# Nanobody variants against ribonuclease P protein

The target is the ribonuclease P protein component from Cytophagaceae: MDQRLRKTERLKSKKVIDQLFARNGKDILALFSYPLKVNALAGASTALPQVMVSVSKRNFKRAVDRNLLKRRLREAYRLHKEILLTNDQWPASIAIVYVAKDILPFADIEKKMKFMLKQLGKASNSASASITREE

The starting nanobody, numbered sequentially along its chain: QVQLQESGGGLVQPGGSLRLSCAASGFTISDYNSYWVRQAPEKGLEWVSTISISGGYTLYKESVKGRFTVSRDNAKNTLYLQMNSLKPEDAAQYYCATFYLDKDGNYETYRGQGTQVTVSS

Predicted complex (target, then binder):
């Protein structure tokens, strides 16, 4: 698996970003596992996901600290994105947000990134989704 | 003014079932993605399940998958968690929560007071 995070994998579309963070967006899958929050467009895709990372400006006023954490988020995603991509399908657009107040070690971020990617892959698996869909 | 009220907890034996409810007041639950979390004594908050606004998309923690079912009734402004085949490790204070996060990492969250689930032999 190519572990580079290419420009085509970076989420830049304002329309999609606005959709991912819309307060009343219908098909946004929200997953929380401290220190990470993930919003994904619910649905299934086989194209390479487009991913953005964000660090809470409320918690980190210094740009150097936010940039450090963004690099850690991107590195963790880059190293482990195959967890998501070895499934049959996955969300097309993913936002990964760091919500902790402290700068946590890379290992802690990496552990939760792997968890999040595993859950996103399972959510897009049609067997799991069909079992859990209710009206 | 804004409130989430969990109910339906209690004492059950292993293998038993409980149905938790979470009623929202002062805001419209259908404006938010929602999830259930739990906390056992001296442990951190643990995510259990997520449901999309439409109710058509759900996720579960692996250890509860197949045993728990999350649902919502937006007309009643209420979330539910059906818990079957309960195990001692499921014992915890259960909270429903809504969570909104903007792209800049600012967030708004509502969480209730919780309802206690106790599983004892």
């Amino acid at each position: 698996m190519d572990q580079r995070l290419r420009k085509t994998e970076r989420l830049k579309s304002k329309k999609v970003i606005d959709q991912l963070f819309a307060r009343n967006g219908k098909d946004i899958l929200a997953l929380f596992s401290y220190p990470l929050k993930v919003n994904a467009l619910a649905g299934a895709s086989t194209a390479l996901p487009q991913v953005m990372v964000s660090v809470s400006k409320r918690n980190f006023k210094r740009a150097v600290d936010r940039n450090l954490l963004k690099r850690r988020l991107r590195e963790a995603y880059r190293l482990h994105k195959e967890i998501l991509l070895t499934n049959d399908q996955w969300p097309a657009s993913i936002a990964i947000v760091y919500v902790a107040k402290d700068i946590l070690p890379f290992a802690d971020i990496e552990k939760k990134m792997k968890f999040m990617l595993k859950q996103l892959g399972k959510a897009s698996n049609s067997a799991s989704a069909s079992i859990t869909r209710e009206e | 003014q804004v409130q989430l009220q969990e109910s339906g907890g209690g004492l059950v034996q292993p293998g038993g079932s409980l149905r938790l409810s979470c009623a929202a007041s002062g805001f419209t639950i259908s404006d938010y993605n929602s999830y259930w979390v739990r906390q056992a004594p001296e442990k951190g908050l643990e995510w259990v399940s997520t449901i999309s606004i439409s109710g058509g998309y759900t996720l579960y923690k692996e250890s509860v998958k197949g045993r728990f079912t999350v649902s919502r009734d937006n007309a009643k402004n209420t979330l539910y968690l059906q818990m079957n085949s309960l195990k001692p490790e499921d014992a915890a204070q259960y909270y429903c929560a809504t969570f909104y996060l903007d792209k800049d990492g600012n967030y708004e969250t509502y969480r209730g007071q919780g309802t206690q689930v106790t599983v004892s032999s």

All structures and outcomes here are predictions from a structural model, plausible but untested by experiment.

## 1. Leu59→Tyr

What happens when binder Leu59, in CDR2 against target Leu31 and Ala123, becomes tyrosine? The variant comes out behind the starting design in the prediction, so the start remains the reference. No reliable pose emerges; the larger, more polar ring may fit this hydrophobic patch poorly.

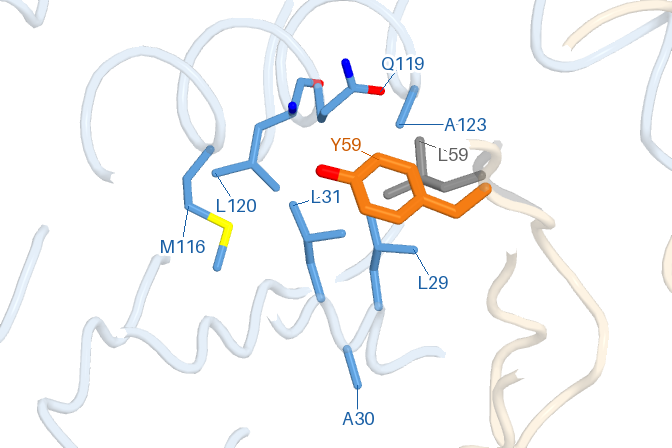
Leu59→Tyr overlaid on the reference pose, with the old side chain gray, the new one orange and target residues, including Leu31 and Ala123, blue. Throughout, dashed lines are the polar contacts of just the one model drawn; the text counts only contacts that most of the models share.

## 2. Gly56→Thr

Binder Gly56, in CDR2, has no lasting target contact, so how does threonine fare? It comes out ahead in the prediction and is kept. Its backbone hydrogen-bonds to that of target Ser126, suggesting that a less flexible residue steadies the loop.

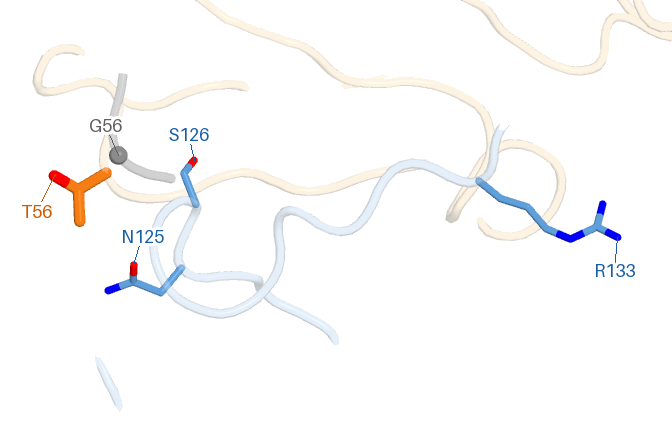
Gly56→Thr beside target Asn125, Ser126 and Arg133.

## 3. Thr56→Gly and Tyr107→Phe

Binder Thr56 bonds to target Ser126, while Tyr107 in CDR3 touches target Val99 and makes a backbone hydrogen bond to Arg58. What if both change? The prediction puts the variant behind, without a dependable pose. Undoing the previous gain probably contributes, but this pair cannot separate the effects.

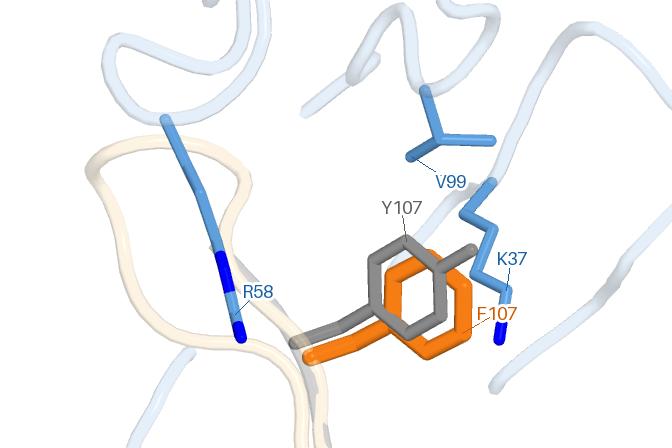
Tyr107→Phe near target Lys37, Arg58 and Val99.

## 4. Asn33→Ile

How does isoleucine do in CDR1, where binder Asn33 rests on target Ala30? It comes out far behind in the prediction. The binder's placement is uncertain, but a branched side chain may crowd the target strand.

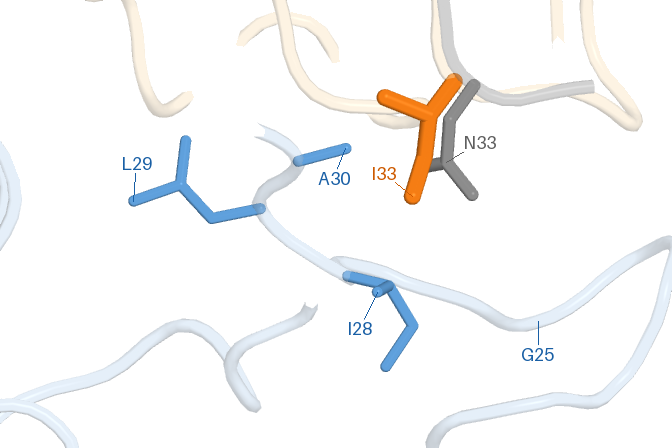
Asn33→Ile near target Ile28, Leu29 and Ala30.

## 5. Tyr100→Leu

Binder Tyr100, in CDR3, lies against target Arg23. What does leucine do there? This variant lands far behind in the prediction, with no trustworthy pose from which to read a reason.

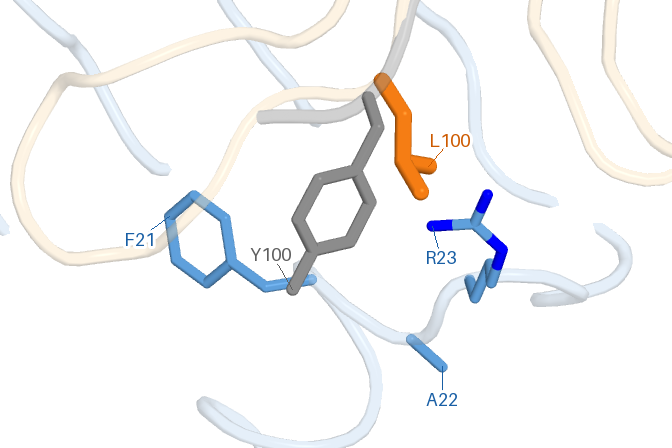
Tyr100→Leu near target Phe21, Ala22 and Arg23.

## 6. Tyr32→His and Thr58→Asp

Binder Tyr32 in CDR1 hydrogen-bonds to target Arg23, and Thr58 in CDR2 pairs backbones with target Ser124. How do histidine and aspartate compare? Together they come out far behind in the prediction, and the pose is unresolved. The shorter histidine might not reach Arg23, though either change could be responsible.

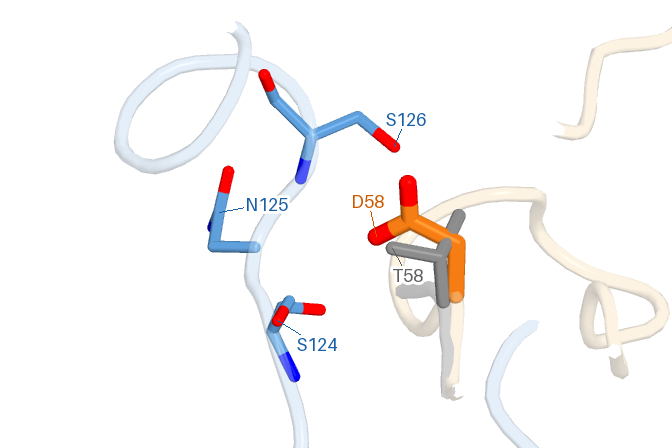
Thr58→Asp overlaid on the reference pose near target Ser124, Asn125 and Ser126.

## 7. Tyr107→Phe

What if binder Tyr107, which contacts target Arg58 and Val99, only loses its hydroxyl? The variant falls behind in the prediction. Phenylalanine lies against target Lys37 and Val99, but backbone hydrogen bonds to target Arg58, Ser54 and Ser124 disappear. The hydroxyl may help position the loop.

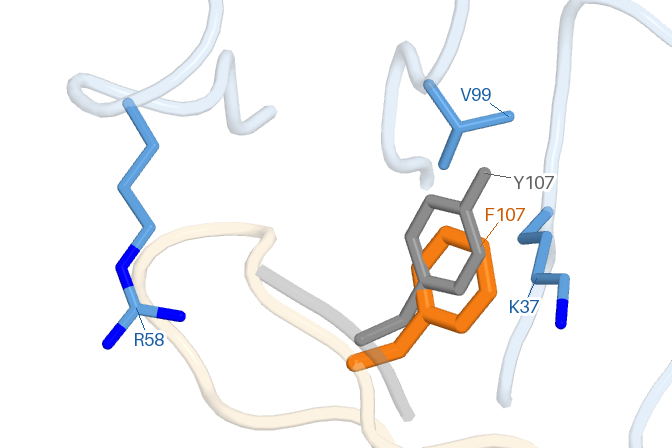
Tyr107→Phe with target Lys37, Arg58 and Val99.

## 8. Asn33→Gly

What comes of removing the side chain of binder Asn33, which touches target Ala30? The variant comes out far ahead in the prediction and becomes the reference. Glycine only grazes target Ile28 and Ala30, but binder Ser52 now meets target Leu29, and binder Ile53 pairs backbones with Ile28. Less bulk probably lets CDR2 settle against the strand, outweighing a lost salt bridge to target Arg23. That also fits the isoleucine result.

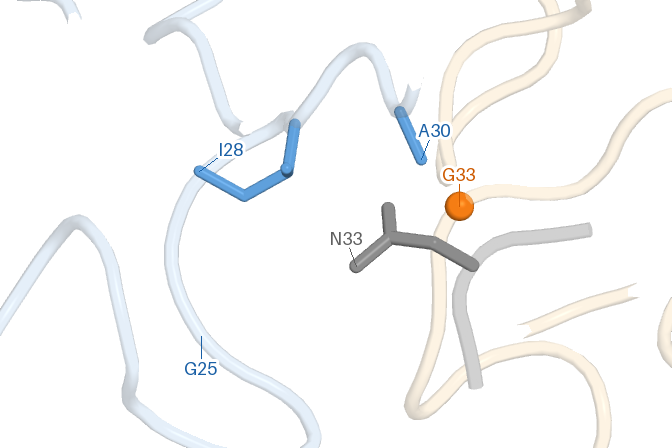
Asn33→Gly near target Gly25, Ile28 and Ala30.

## 9. Tyr100→Leu

In this reference, binder Tyr100 has no persistent target contact. How does leucine fare now? It comes out behind in the prediction. Leucine reaches target Arg23, but binder Leu101 leaves target Lys37, and binder Tyr107 loses hydrogen bonds to target Asn59 and Val99. Tyrosine may support the shape of CDR3.

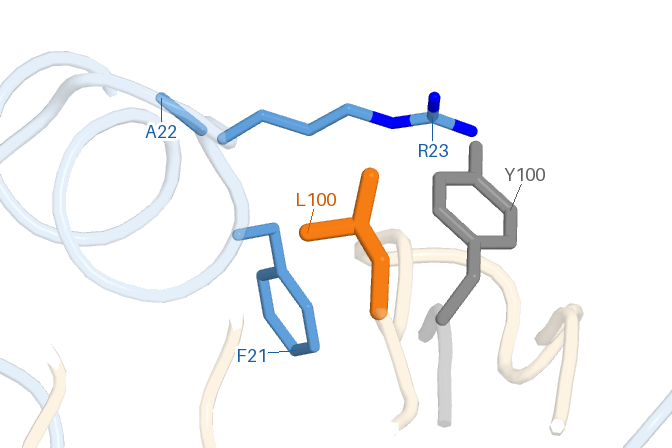
Tyr100→Leu beside target Phe21, Ala22 and Arg23.

## 10. Tyr100→Leu and Thr109→Asp

What if the same leucine comes with aspartate in place of binder Thr109, a CDR3 residue hydrogen-bonded to target Lys37? The pair comes out ahead in the prediction, and both changes carry forward. Leu100 touches target Arg23, and Asp109 forms a salt bridge with Lys37. Since leucine alone fell behind, the added charge pair is the likely source of the gain.

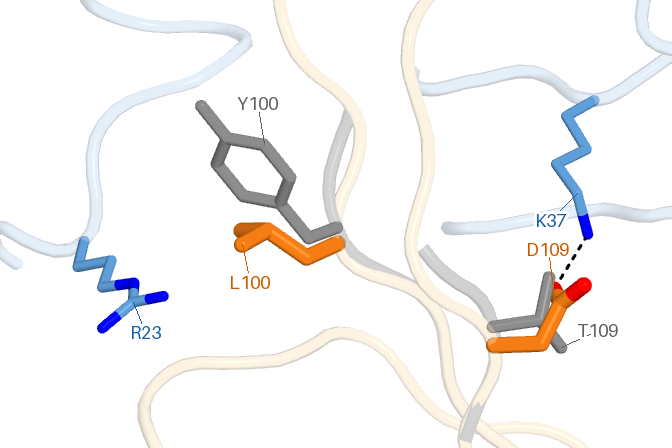
Tyr100→Leu and Thr109→Asp with target Arg23 and Lys37.

## 11. Ser54→Gly

Binder Ser54, in CDR2, hydrogen-bonds to target Asp27 through backbone and side chain. How does glycine compare? The prediction is about level, and serine stays. The backbone bond survives, and binder Thr56 picks up bonds to Asp27, perhaps compensating for the missing hydroxyl.

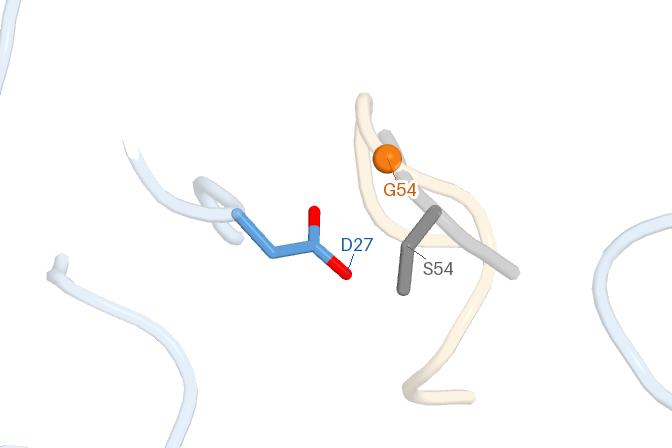
Ser54→Gly beside target Asp27.

## 12. Thr56→Arg and Asp109→Glu

Binder Thr56 pairs backbones with target Ser126, and binder Asp109 pairs charges with target Lys37. What do longer side chains do? They leave the variant behind in the prediction. Glu109 keeps the salt bridge, while Arg56 loses the backbone bond and merely brushes target Asp27. Binder Tyr107 also loses its bond to target Val99. Either change could be at fault.

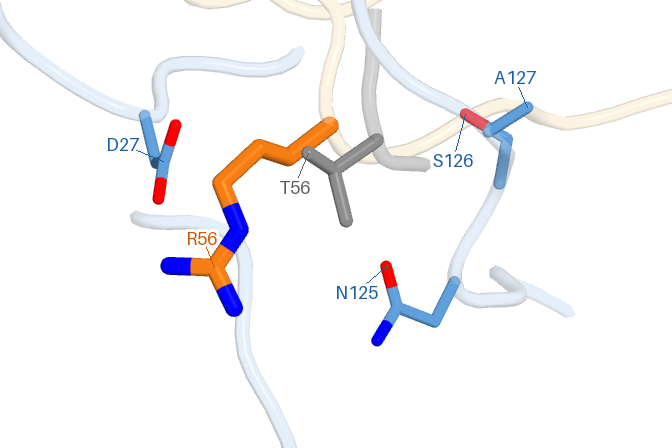
Thr56→Arg near target Asp27 and Ser126.

## 13. Lys103→Tyr

Binder Lys103, in CDR3, lies along target Ile17 and Phe21 and makes a backbone hydrogen bond to target Ser54. Where does tyrosine place the design? Ahead in the prediction, making this the new reference. The ring rests on target Lys14 and Asp18, and its broad face may suit that helix. Packing also changes elsewhere, with binder Leu45 reaching target Phe32 and binder Phe99 trading target Ala30 and Leu31 for Val38.

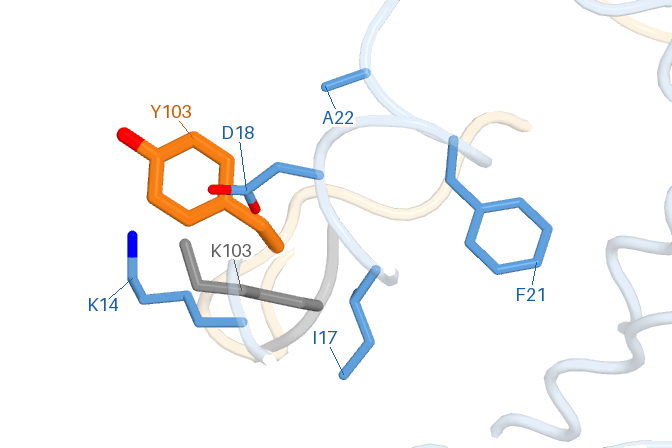
Lys103→Tyr near target Lys14, Ile17, Asp18 and Phe21.

## 14. Tyr32→Trp and Ser34→Asn

In the binder's CDR1, Tyr32 hydrogen-bonds to target Arg23 and Ser34 skims target Ala30. What follows from changing both? The variant comes out behind in the prediction. Tryptophan touches Arg23 without the hydrogen bond, Asn34 finds no stable partner, and the binder shifts on the target. The lost bond may matter, but neither change is tested alone.

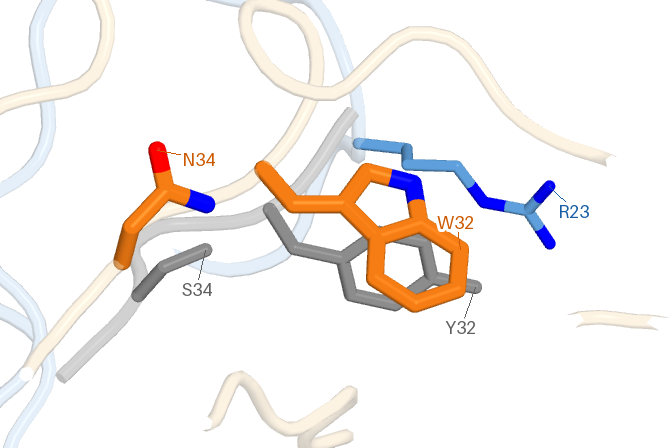
Tyr32→Trp and Ser34→Asn with target Arg23.

## 15. Leu59→Thr and Asn106→Glu

Binder Leu59 now nestles among target Leu31, Gln119, Lys122 and Ala123, while Asn106 in CDR3 has no regular contact. How do threonine and glutamate fare? The prediction puts them far behind and offers no firm pose. Losing leucine's hydrophobic packing is a plausible cause, although the added charge may contribute.

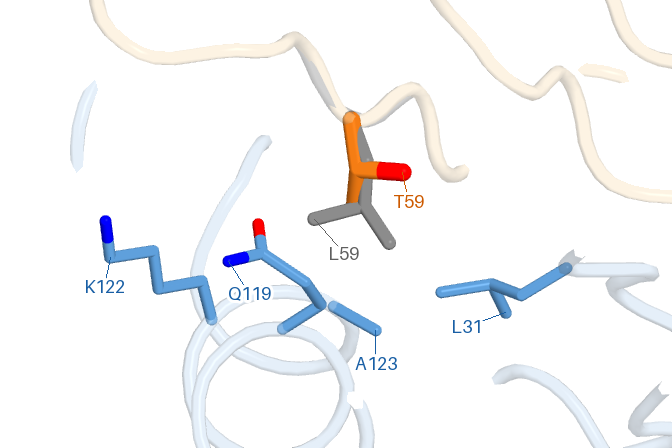
Leu59→Thr overlaid on the reference pose among target Leu31, Gln119, Lys122 and Ala123.

## 16. Asp109→Glu

Binder Asp109 now forms salt bridges with target Lys37 and Arg58. What does an extra methylene do? The variant comes out far behind in the prediction. Glutamate keeps only the Lys37 bridge, and the binder loses hydrogen bonds to target Arg23 and Asn39. With charge unchanged, side-chain length appears to matter.

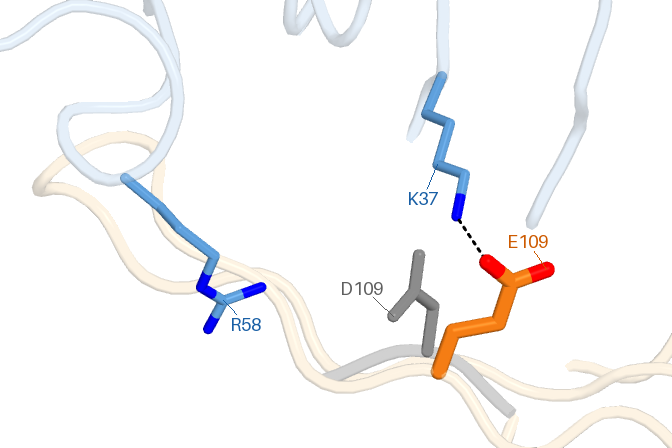
Asp109→Glu with target Lys37 and Arg58.

## 17. Ile53→Met

Binder Ile53, in CDR2, leans on target Ile28 and makes backbone hydrogen bonds to it and to target Asp27. How does methionine compare? It comes out about even in the prediction, so isoleucine stays. All these contacts persist, probably because the bonds use the backbone and either hydrophobic side chain can cover Ile28.

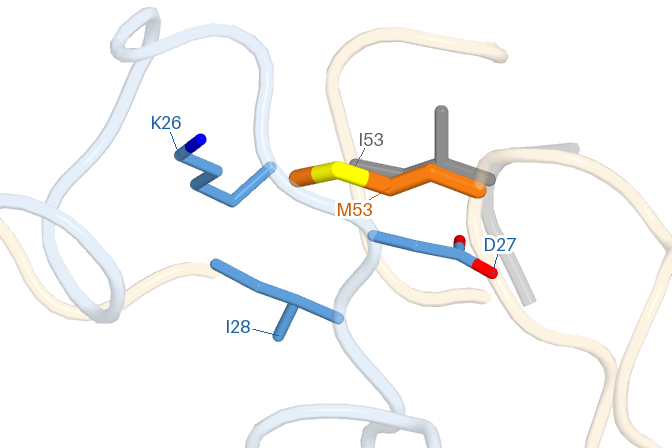
Ile53→Met near target Lys26, Asp27 and Ile28.

## What the predictions favor

Variant 13 is the best overall, far ahead of the start in the prediction. It carries Asn33→Gly, Gly56→Thr, Tyr100→Leu, Lys103→Tyr and Thr109→Asp, and its interface is modelled with confidence.

Its sequence: QVQLQESGGGLVQPGGSLRLSCAASGFTISDYGSYWVRQAPEKGLEWVSTISISGTYTLYKESVKGRFTVSRDNAKNTLYLQMNSLKPEDAAQYYCATFLLDYDGNYEDYRGQGTQVTVSS

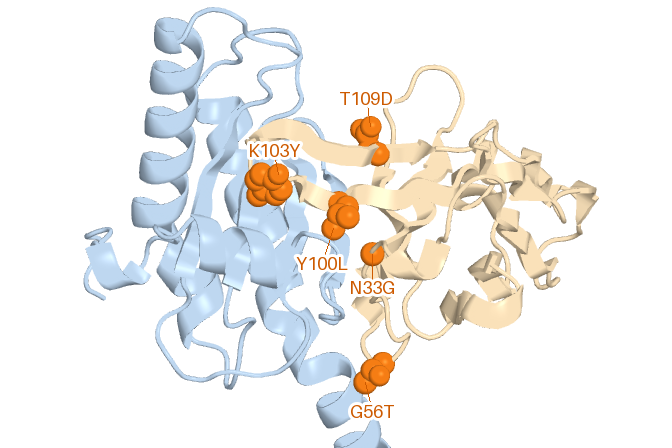
The final complex, with the target pale blue, the binder pale orange and side chains that differ from the start as orange spheres.

Along target Asp27 to Phe32, the predictions favor a close fit, with glycine at binder position 33 and hydrogen bonds from binder Thr50 and residues 52–54. Methionine at 53 and glycine at 54 are each tolerated, and threonine is preferred to glycine at 56.

Hydrophobic and aromatic side chains carry much of the modelled interface. Binder Tyr35, Val37 and Leu45 meet target Phe32; binder Trp47 and Leu59 cover the helix around target Gln119; and binder Phe99, Leu101 and Tyr107 gather around target Val97. Tyrosine is favored over lysine at binder position 103 and over phenylalanine at 107.

The target's basic residues call for well-placed polar partners: a short acid at binder position 109 for target Lys37 and Arg58, and binder Asp31, Tyr32 and Glu108 around target Arg23.

In the binder, the predictions argue against isoleucine at 33, tyrosine at 59, glutamate at 109, and leucine at 100 without Asp109. Replacing Tyr32 also looks risky, though that evidence comes only from paired changes.